# Fitting a helical minibinder to a toxin-like domain

How can a helix cover exposed hydrophobic side chains while also satisfying the charges and backbone groups around them? That is the problem at this site on a snake toxin/toxin-like domain-containing protein from Elopomorpha, where greasy strands are bordered by loops. All structures and binding outcomes here come from computation, not measurement.

Target sequence: MGSFTLTLSVLVISCYVAQALKCYHCPFNTTCDPPEVMECGYLETWCIRIAIHSMNVGGTIQRCAKEAECSGEKHLPQLVEKHCCDTDLCN

Starting binder, 92 residues: DEIIEELEKIVRELEEEIERNDDDDDRLIEEILQFLLYQLEILERLVRRAENSNDSPGPPEIERLERQIRRIKPLVRRLLRRLRRRRRRRRD

Predicted complex (target, then binder):
């Protein structure tokens, strides 16, 4: 069973190496319907969505992201949410 | 009213995070500040339009909103300049 789990992990990693991750791209939320699709660059292995939940002026930012932007322990404001994911167009 | 207070809270919390000198998320913080500046500029235009619609006395709420926007916008711009200078220094 361990060999199967390791093999599955290698296959997932190989898919990422074979092809760049694709994420939605929206620097400002007001006109992104639908957002553009962007191919991520060097070391951008995550998609990120940043949602700002202020009344009447809230918005969303979407883009590719590096590991440090997603795994960081940054203390963001309560009205700001960060969501990262590592599959195509998941943001 | 409540919108400006929420925005000011967000800006103050971002200022505190910048002071912690956590460089890993500077790009993220900069993008949030750019968004907030954009929204503040929209609000400022709306407030000015409301003032122009009135003949003489602006409502006290409109004047308060304008004062709050004038206070918050320079802070956001200052933080953005600090982050941009910090990014340039990290190059070398």
């Amino acid at each position: 069973m361990g060999s199967f789990t390791l093999t599955l992990s290698v296959l997932v990693i190989s898919c990422y190496v074979a092809q760049a991750l694709k994420c939605y791209h929206c620097p400002f939320n007001t006109t992104c319907d639908p957002p553009e699709v962007m191919e991520c660059g060097y070391l951008e292995t995550w998609c990120i969505r940043i949602a700002i939940h202020s009344m009447n002026v809230g918005g969303t930012i979407q883009r590719c992201a590096k590991e440090a932007e997603c795994s960081g322990e940054k203390h963001l404001p309560q009205l700001v949410e960060k969501h990262c994911c590592d599959t195509d167009l998941c943001n | 009213d409540e919108i400006i207070e929420e925005l000011e809270k967000i800006v103050r919390e971002l200022e505190e995070e910048i002071e912690r000198n956590d460089d890993d998320d500077d790009r993220l913080i900069e993008e949030i500040l750019q968004f907030l500046l954009y929204q503040l500029e929209i609000l400022e235009r709306l407030v000015r339009r409301a003032e122009n619609s009135n003949d003489s006395p602006g409502p006290p709420e409109i004047e308060r909103l304008e004062r709050q926007i004038r206070r918050i916008k320079p802070l956001v711009r200052r933080l953005l300049r600090r982050l941009r200078r910090r990014r340039r220094r990290r190059r070398d």

Every edit is to the binder, and each step is compared with the running best, initially this starting design. Target residues are labelled as such.

## Step 1

Q: Alanine in place of Ile3, isoleucine in place of Leu28, histidine in place of Phe35 and asparagine in place of Gln39: keep or toss?

A: Keep; predicted binding improves, making this the running best. On helix 2, His35 preserves phenylalanine's packing against target Phe28, Ile52 and Gly59, and adds hydrogen bonds to the backbone of target Val57 and Gly58. Ile28 and Asn39 still meet target Ile50 and Val57 respectively, while Ala3, on helix 1, only grazes the target. The polar ring plausibly helps, though no edit is isolated.

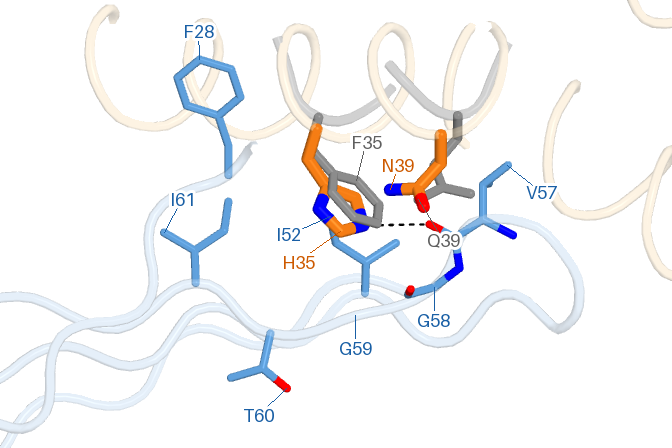
Histidine in place of Phe35 and asparagine in place of Gln39 near target Ile52, Val57 and Gly58, with old side chains gray, new ones orange and target residues blue. In every panel, a dashed line is a polar contact in that particular model; the text goes by what most predictions agree on, which may be fewer bonds.

## Step 2

Q: Do asparagine in place of Asp25, isoleucine in place of Tyr38 and glutamate in place of Leu46 hurt binding?

A: No, predicted binding is essentially unchanged, and the running best stands. These helix 2 edits remove a salt bridge to target Lys74 and Tyr38's hydrogen bond to the backbone of target Asn29. Both seem dispensable, or offset by new contacts elsewhere. Position 46 makes no lasting contact.

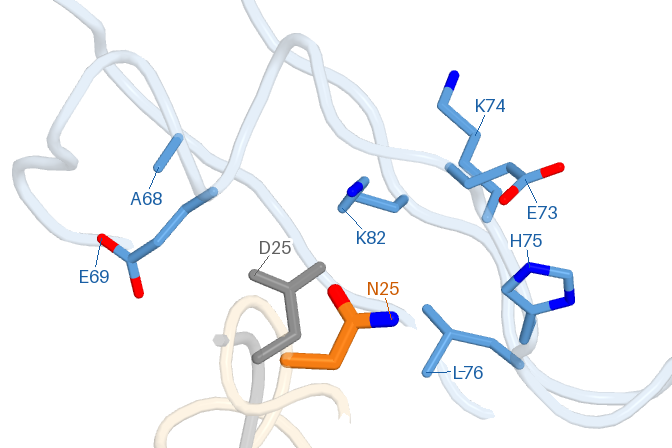
Asparagine in place of Asp25, near target Lys74 and His75.

## Step 3

Q: With histidine in place of Ile29, isoleucine in place of Tyr38 and glutamate in place of Leu46, is binding increased, decreased or unchanged?

A: About unchanged in the prediction, so nothing carries forward. His29, like isoleucine, only brushes the loop around target Leu76. Ile38 rests against target Phe28, again suggesting that tyrosine's hydrogen bond is optional.

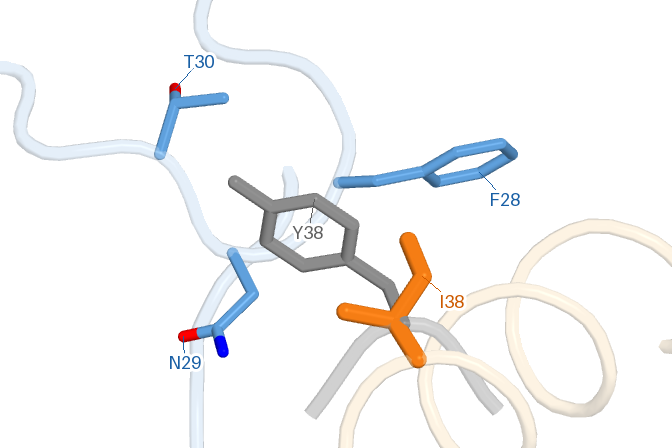
Isoleucine in place of Tyr38, near target Phe28 and Asn29.

## Step 4

Q: How would binding shift with tryptophan in place of Leu14, glutamine in place of Asp25 and arginine in place of Tyr38?

A: It is predicted to weaken greatly; we discard the edits. No reliable complex emerges, so only the old contacts can guide us. Leu14, on helix 1, lies against target Pro77, where tryptophan may be too bulky, but the other edits could contribute.

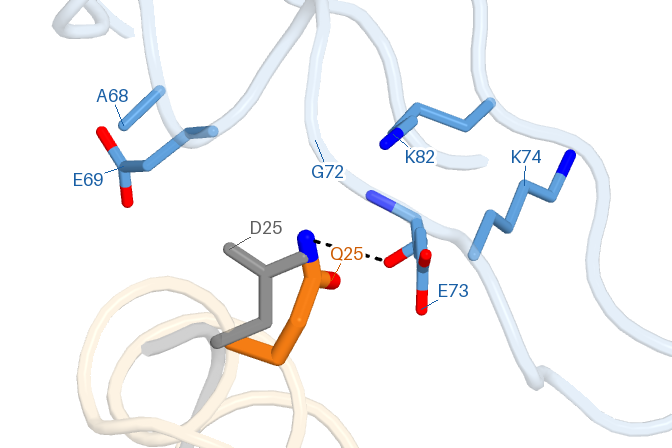
Glutamine in place of Asp25, near target Glu69 and Lys74.

## Step 5

Q: Is the interaction reinforced by alanine in place of Glu17, tyrosine in place of Asp25 and phenylalanine in place of His35?

A: No, it is predicted to weaken, and the running best stays. Phe35 still packs but cannot hydrogen-bond to the target backbone, which may matter. Tyr25 trades the salt bridge for packing on target Glu69 and Lys74, and Ala17, on helix 1, nearly loses target His75.

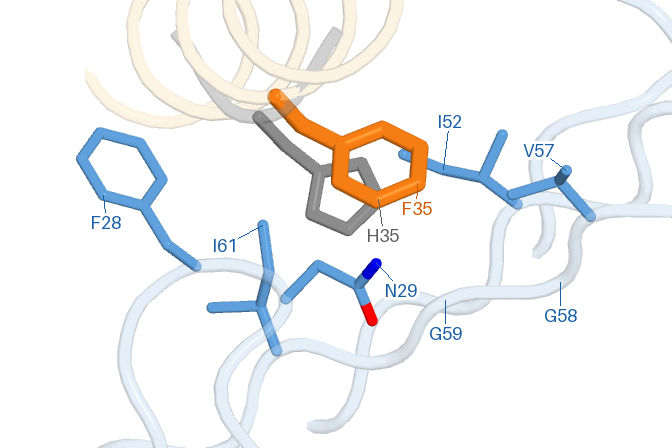
Phenylalanine in place of His35, near target Ile52, Val57 and Gly58.

## Step 6

Q: Proline in place of Glu2, asparagine in place of Asp25 and valine in place of Ile72: keep or toss?

A: Keep; predicted binding improves greatly, giving a new running best. Asn25 exchanges the salt bridge with target Lys74 for a hydrogen bond to the backbone of target His75. Yet the same edit brought no net gain in step 2, so its companions may matter. Pro2 skims target Met55 and might settle the start of helix 1; Val72, on helix 3, has no stable contact.

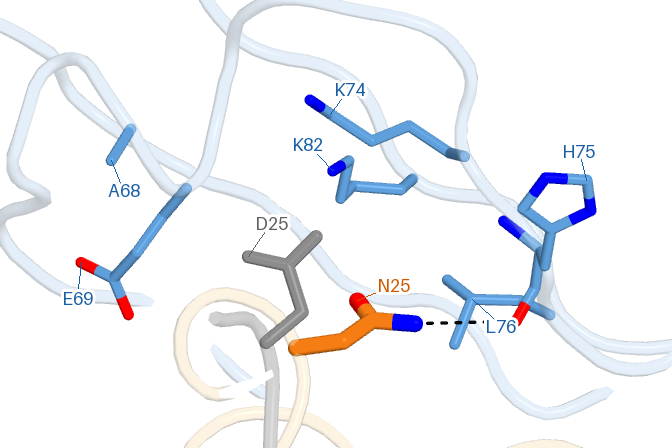
Asparagine in place of Asp25, near target Lys74, His75 and Leu76.

## Step 7

Q: Do valine in place of Ala3, lysine in place of Glu6, tyrosine in place of Glu17 and methionine in place of Leu40 hurt binding?

A: Yes, severely in the prediction, which finds no dependable arrangement; we drop them. Glu6 had hydrogen-bonded to target Ser54 and the backbone of target Met55, and lysine cannot accept such bonds. Larger side chains beside target Met55, His75 and Val57 may also crowd the interface.

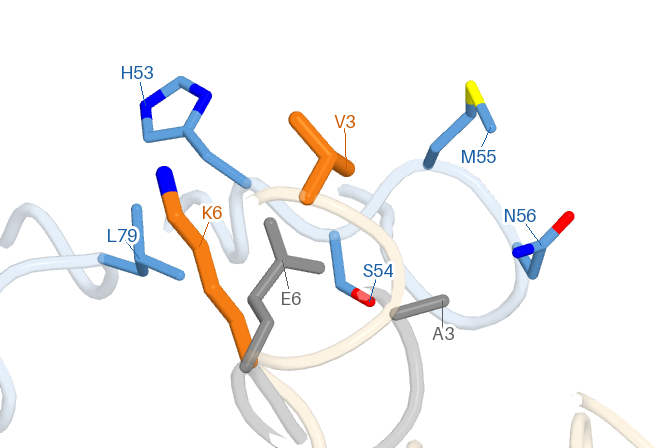
Lysine in place of Glu6 and valine in place of Ala3, near target Ser54 and Met55.

## Step 8

Q: Is binding increased, decreased or unchanged by glutamate in place of Pro2, isoleucine in place of Leu7, methionine in place of Ile28 and valine in place of Asn39?

A: Sharply decreased, as modelled, so none is kept. Ile7 and Val39 still touch target Val57, but Met28 loses target Ile48, and the backbone hydrogen bonds from Glu6 and Asn25 disappear. Hydrophobic replacements may need the right shape too, although losing Pro2 could also be responsible.

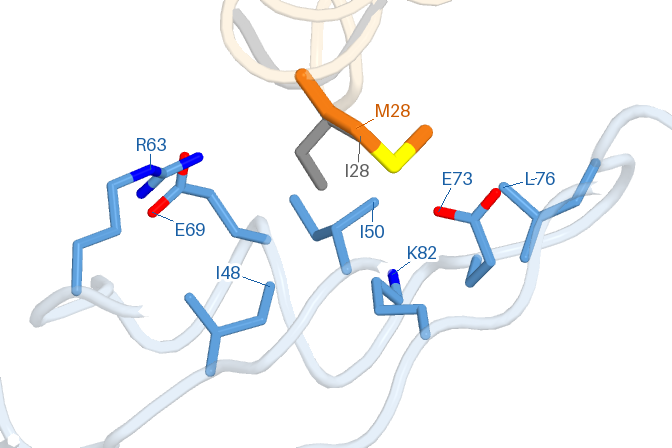
Methionine in place of Ile28, near target Ile48, Ile50 and Leu76.

## Step 9

Q: How would binding shift with lysine in place of Glu17, glutamine in place of Ile28 and phenylalanine in place of Tyr38?

A: It is expected to weaken greatly, with no trustworthy complex, and the running best holds. Ile28 had nestled among target Ile48, Ile50 and Leu76. Burying a polar amide there is a plausible cost, though untested alone.

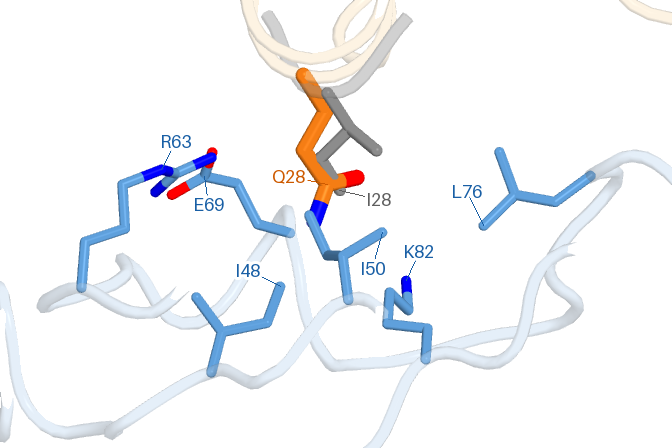
Glutamine in place of Ile28, overlaid on the earlier pose near target Ile48, Ile50 and Leu76.

## Step 10

Q: Is the interaction reinforced by aspartate in place of Arg27, methionine in place of Ile32 and tryptophan in place of His35?

A: No, it is predicted to be badly undermined, with no credible placement; we discard them. Aspartate puts a negative charge where Arg27 paired with target Glu69. The other helix 2 edits may disturb the fit around target Ile50, Ile52 and Gly59.

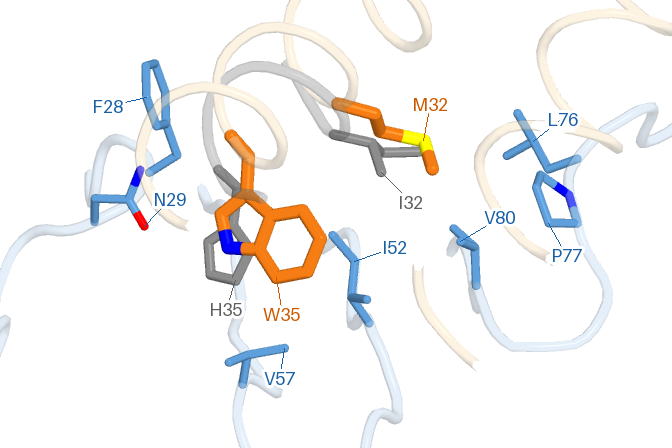
Tryptophan in place of His35 and methionine in place of Ile32, near target Ile52 and Val57.

## Step 11

Q: Alanine in place of Glu17, glutamate in place of Arg27, methionine in place of His35 and arginine in place of Asn52: keep or toss?

A: Toss; predicted binding worsens. Glu27 now faces the like charge of target Glu69. Met35 spreads across more of the target but forfeits histidine's backbone hydrogen bonds, and either change could cost. Ala17 grazes target His75, while Arg52 stays off the interface.

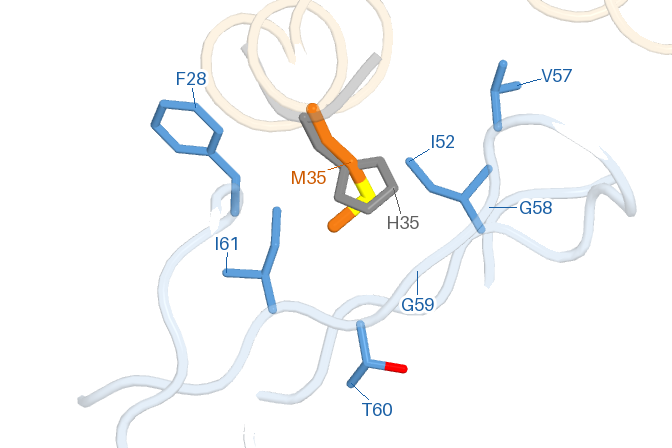
Methionine in place of His35, near target Phe28, Ile52 and Ile61.

## Step 12

Q: Do histidine in place of Arg20, glutamine in place of Arg27 and glutamine in place of Glu31 hurt binding?

A: Yes, the predicted loss is large, and we drop them. The salt bridges from Arg27 to target Glu69 and from Glu31 to target Arg63 both vanish, though Gln31 hydrogen-bonds to that arginine. His20 loses a faint contact with target His75. Neutral amides seem poor substitutes for these paired charges.

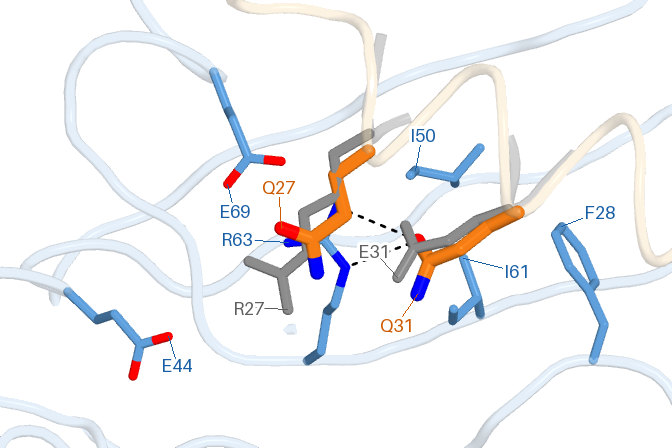
Glutamine in place of both Glu31 and Arg27, near target Arg63 and Glu69.

## Step 13

Q: With lysine in place of Glu13, alanine in place of Glu17 and alanine in place of Asn25, is binding increased, decreased or unchanged?

A: Greatly decreased in the prediction, with no convincing complex; the running best remains. Glu13 and Asn25 had hydrogen-bonded to the backbone of target Gln78 and His75 respectively. Changing both may release that loop.

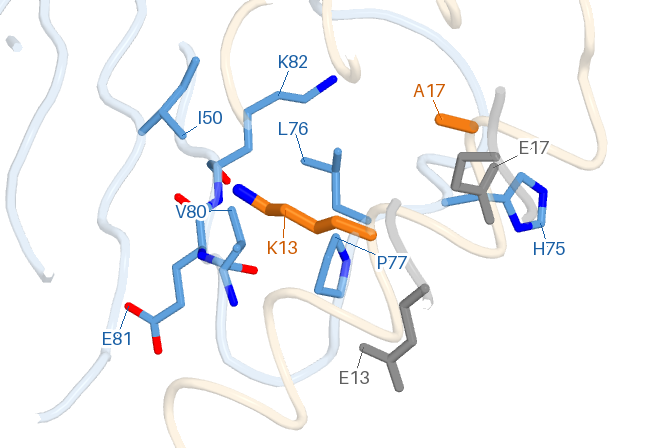
Lysine in place of Glu13 and alanine in place of Glu17, overlaid on the earlier pose near target His75 and Pro77.

## Step 14

Q: How would binding shift with histidine in place of Ile10, leucine in place of Glu17 and glutamate in place of His35?

A: It is predicted to weaken greatly, so none stays. His10 brings polarity against target Pro77 and Leu79, and neighbouring Glu6 and Glu13 lose their backbone bonds. Leu17 shifts to target Leu76. Glu35 bonds to the backbone of target Asn29 instead of Val57 and Gly58, which Asn39 takes over, apparently without compensating.

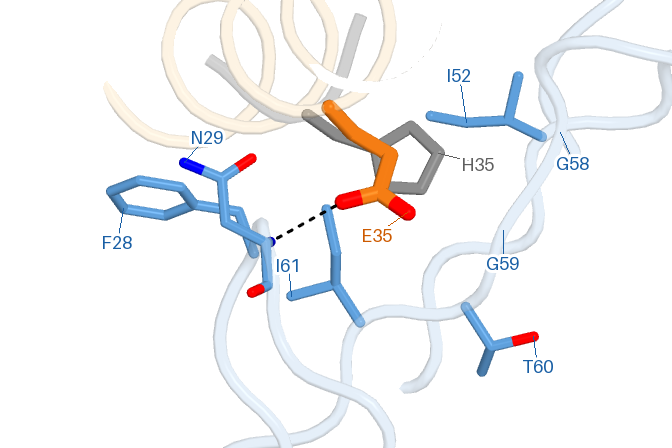
Glutamate in place of His35, near target Asn29, Ile52 and Gly58.

## Step 15

Q: Is the interaction reinforced by alanine in place of Glu17, histidine in place of Ile29 and arginine in place of Ile42?

A: Yes, predicted binding improves, and this becomes the running best. His29 takes over from Asn25 in hydrogen-bonding to the backbone of target His75, a bond it lacked in step 3. Ala17 still touches that histidine, and Arg42 makes no lasting contact. Ala17 also appeared in weaker designs, and the contacts do not clearly explain the gain.

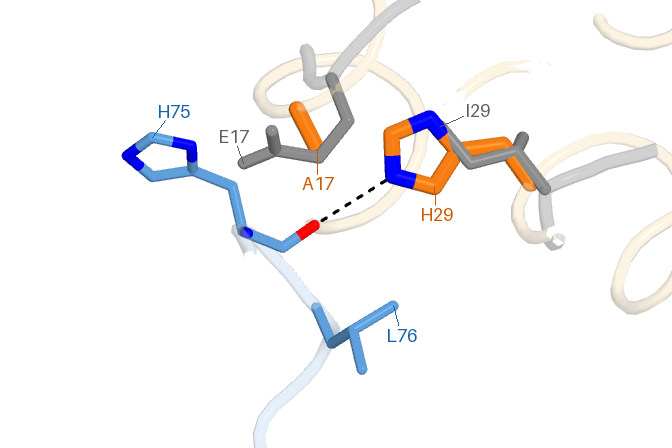
Alanine in place of Glu17 and histidine in place of Ile29, near target His75 and Leu76.

## Step 16

Q: Serine in place of Ile10, tryptophan in place of Arg27, lysine in place of Glu31 and tyrosine in place of Ile32: keep or toss?

A: Toss; predicted binding worsens greatly, and no reliable pose emerges. Both salt bridges lose their binder partners, and Lys31 would confront target Arg63. Ser10 offers little hydrophobic surface, while Tyr32 may overfill the space beside target Ile50, Ile52 and Val80.

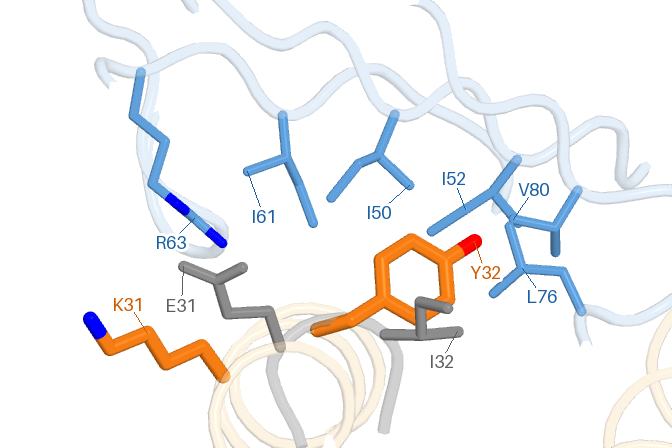
Tyrosine in place of Ile32 and lysine in place of Glu31, overlaid on the earlier pose near target Ile50, Ile52 and Arg63.

## Step 17

Q: Do alanine in place of Arg20, alanine in place of Arg27 and isoleucine in place of Tyr38 hurt binding?

A: Yes, predicted binding falls, and we discard them. Ala20 loses a hydrogen bond to target His75, and Ala27 the salt bridge to target Glu69. Ile38, still touching target Asn29, was tolerated earlier, which points toward the missing arginines.

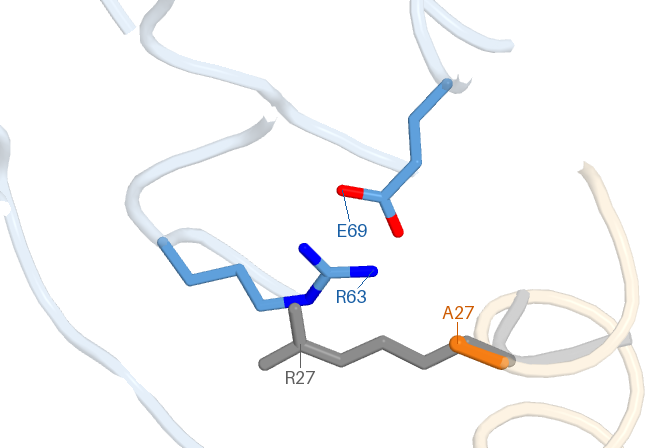
Alanine in place of Arg27, near target Arg63 and Glu69.

## What this target wants

The overall best comes from step 15, carrying the edits of steps 1, 6 and 15. It is predicted to bind far better than the start, with a confidently modelled interface.

Final binder: DPAIEELEKIVRELEEAIERNDDDNDRIHEEILQHLLYNLERLERLVRRAENSNDSPGPPEIERLERQIRRVKPLVRRLLRRLRRRRRRRRD

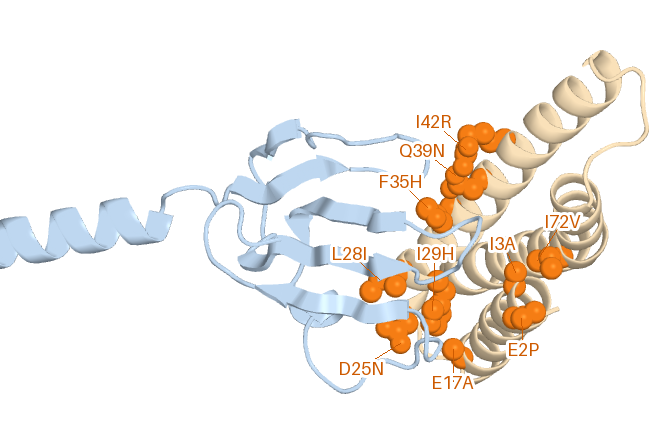
The final complex, with the target pale blue, the binder pale orange and side chains that differ from the start as orange spheres.

The predictions favor aliphatic side chains over the hydrophobic surface: Ile28 and Ile32 on target Ile50, Ile10 and Leu14 on target Pro77, and Leu7 and Leu40 on target Val57. Around these, they favor hydrogen bonds to target loop backbone, from His35, Glu6, Glu13, and Asn25 or His29. Arg27 and Glu31 should complement target Glu69 and Arg63.

Position 38 appears more forgiving. Although edits were always tested in groups, the predictions argue against removing or reversing the paired charges, putting polar or bulky residues in the aliphatic positions, and replacing His35, which both packs and hydrogen-bonds.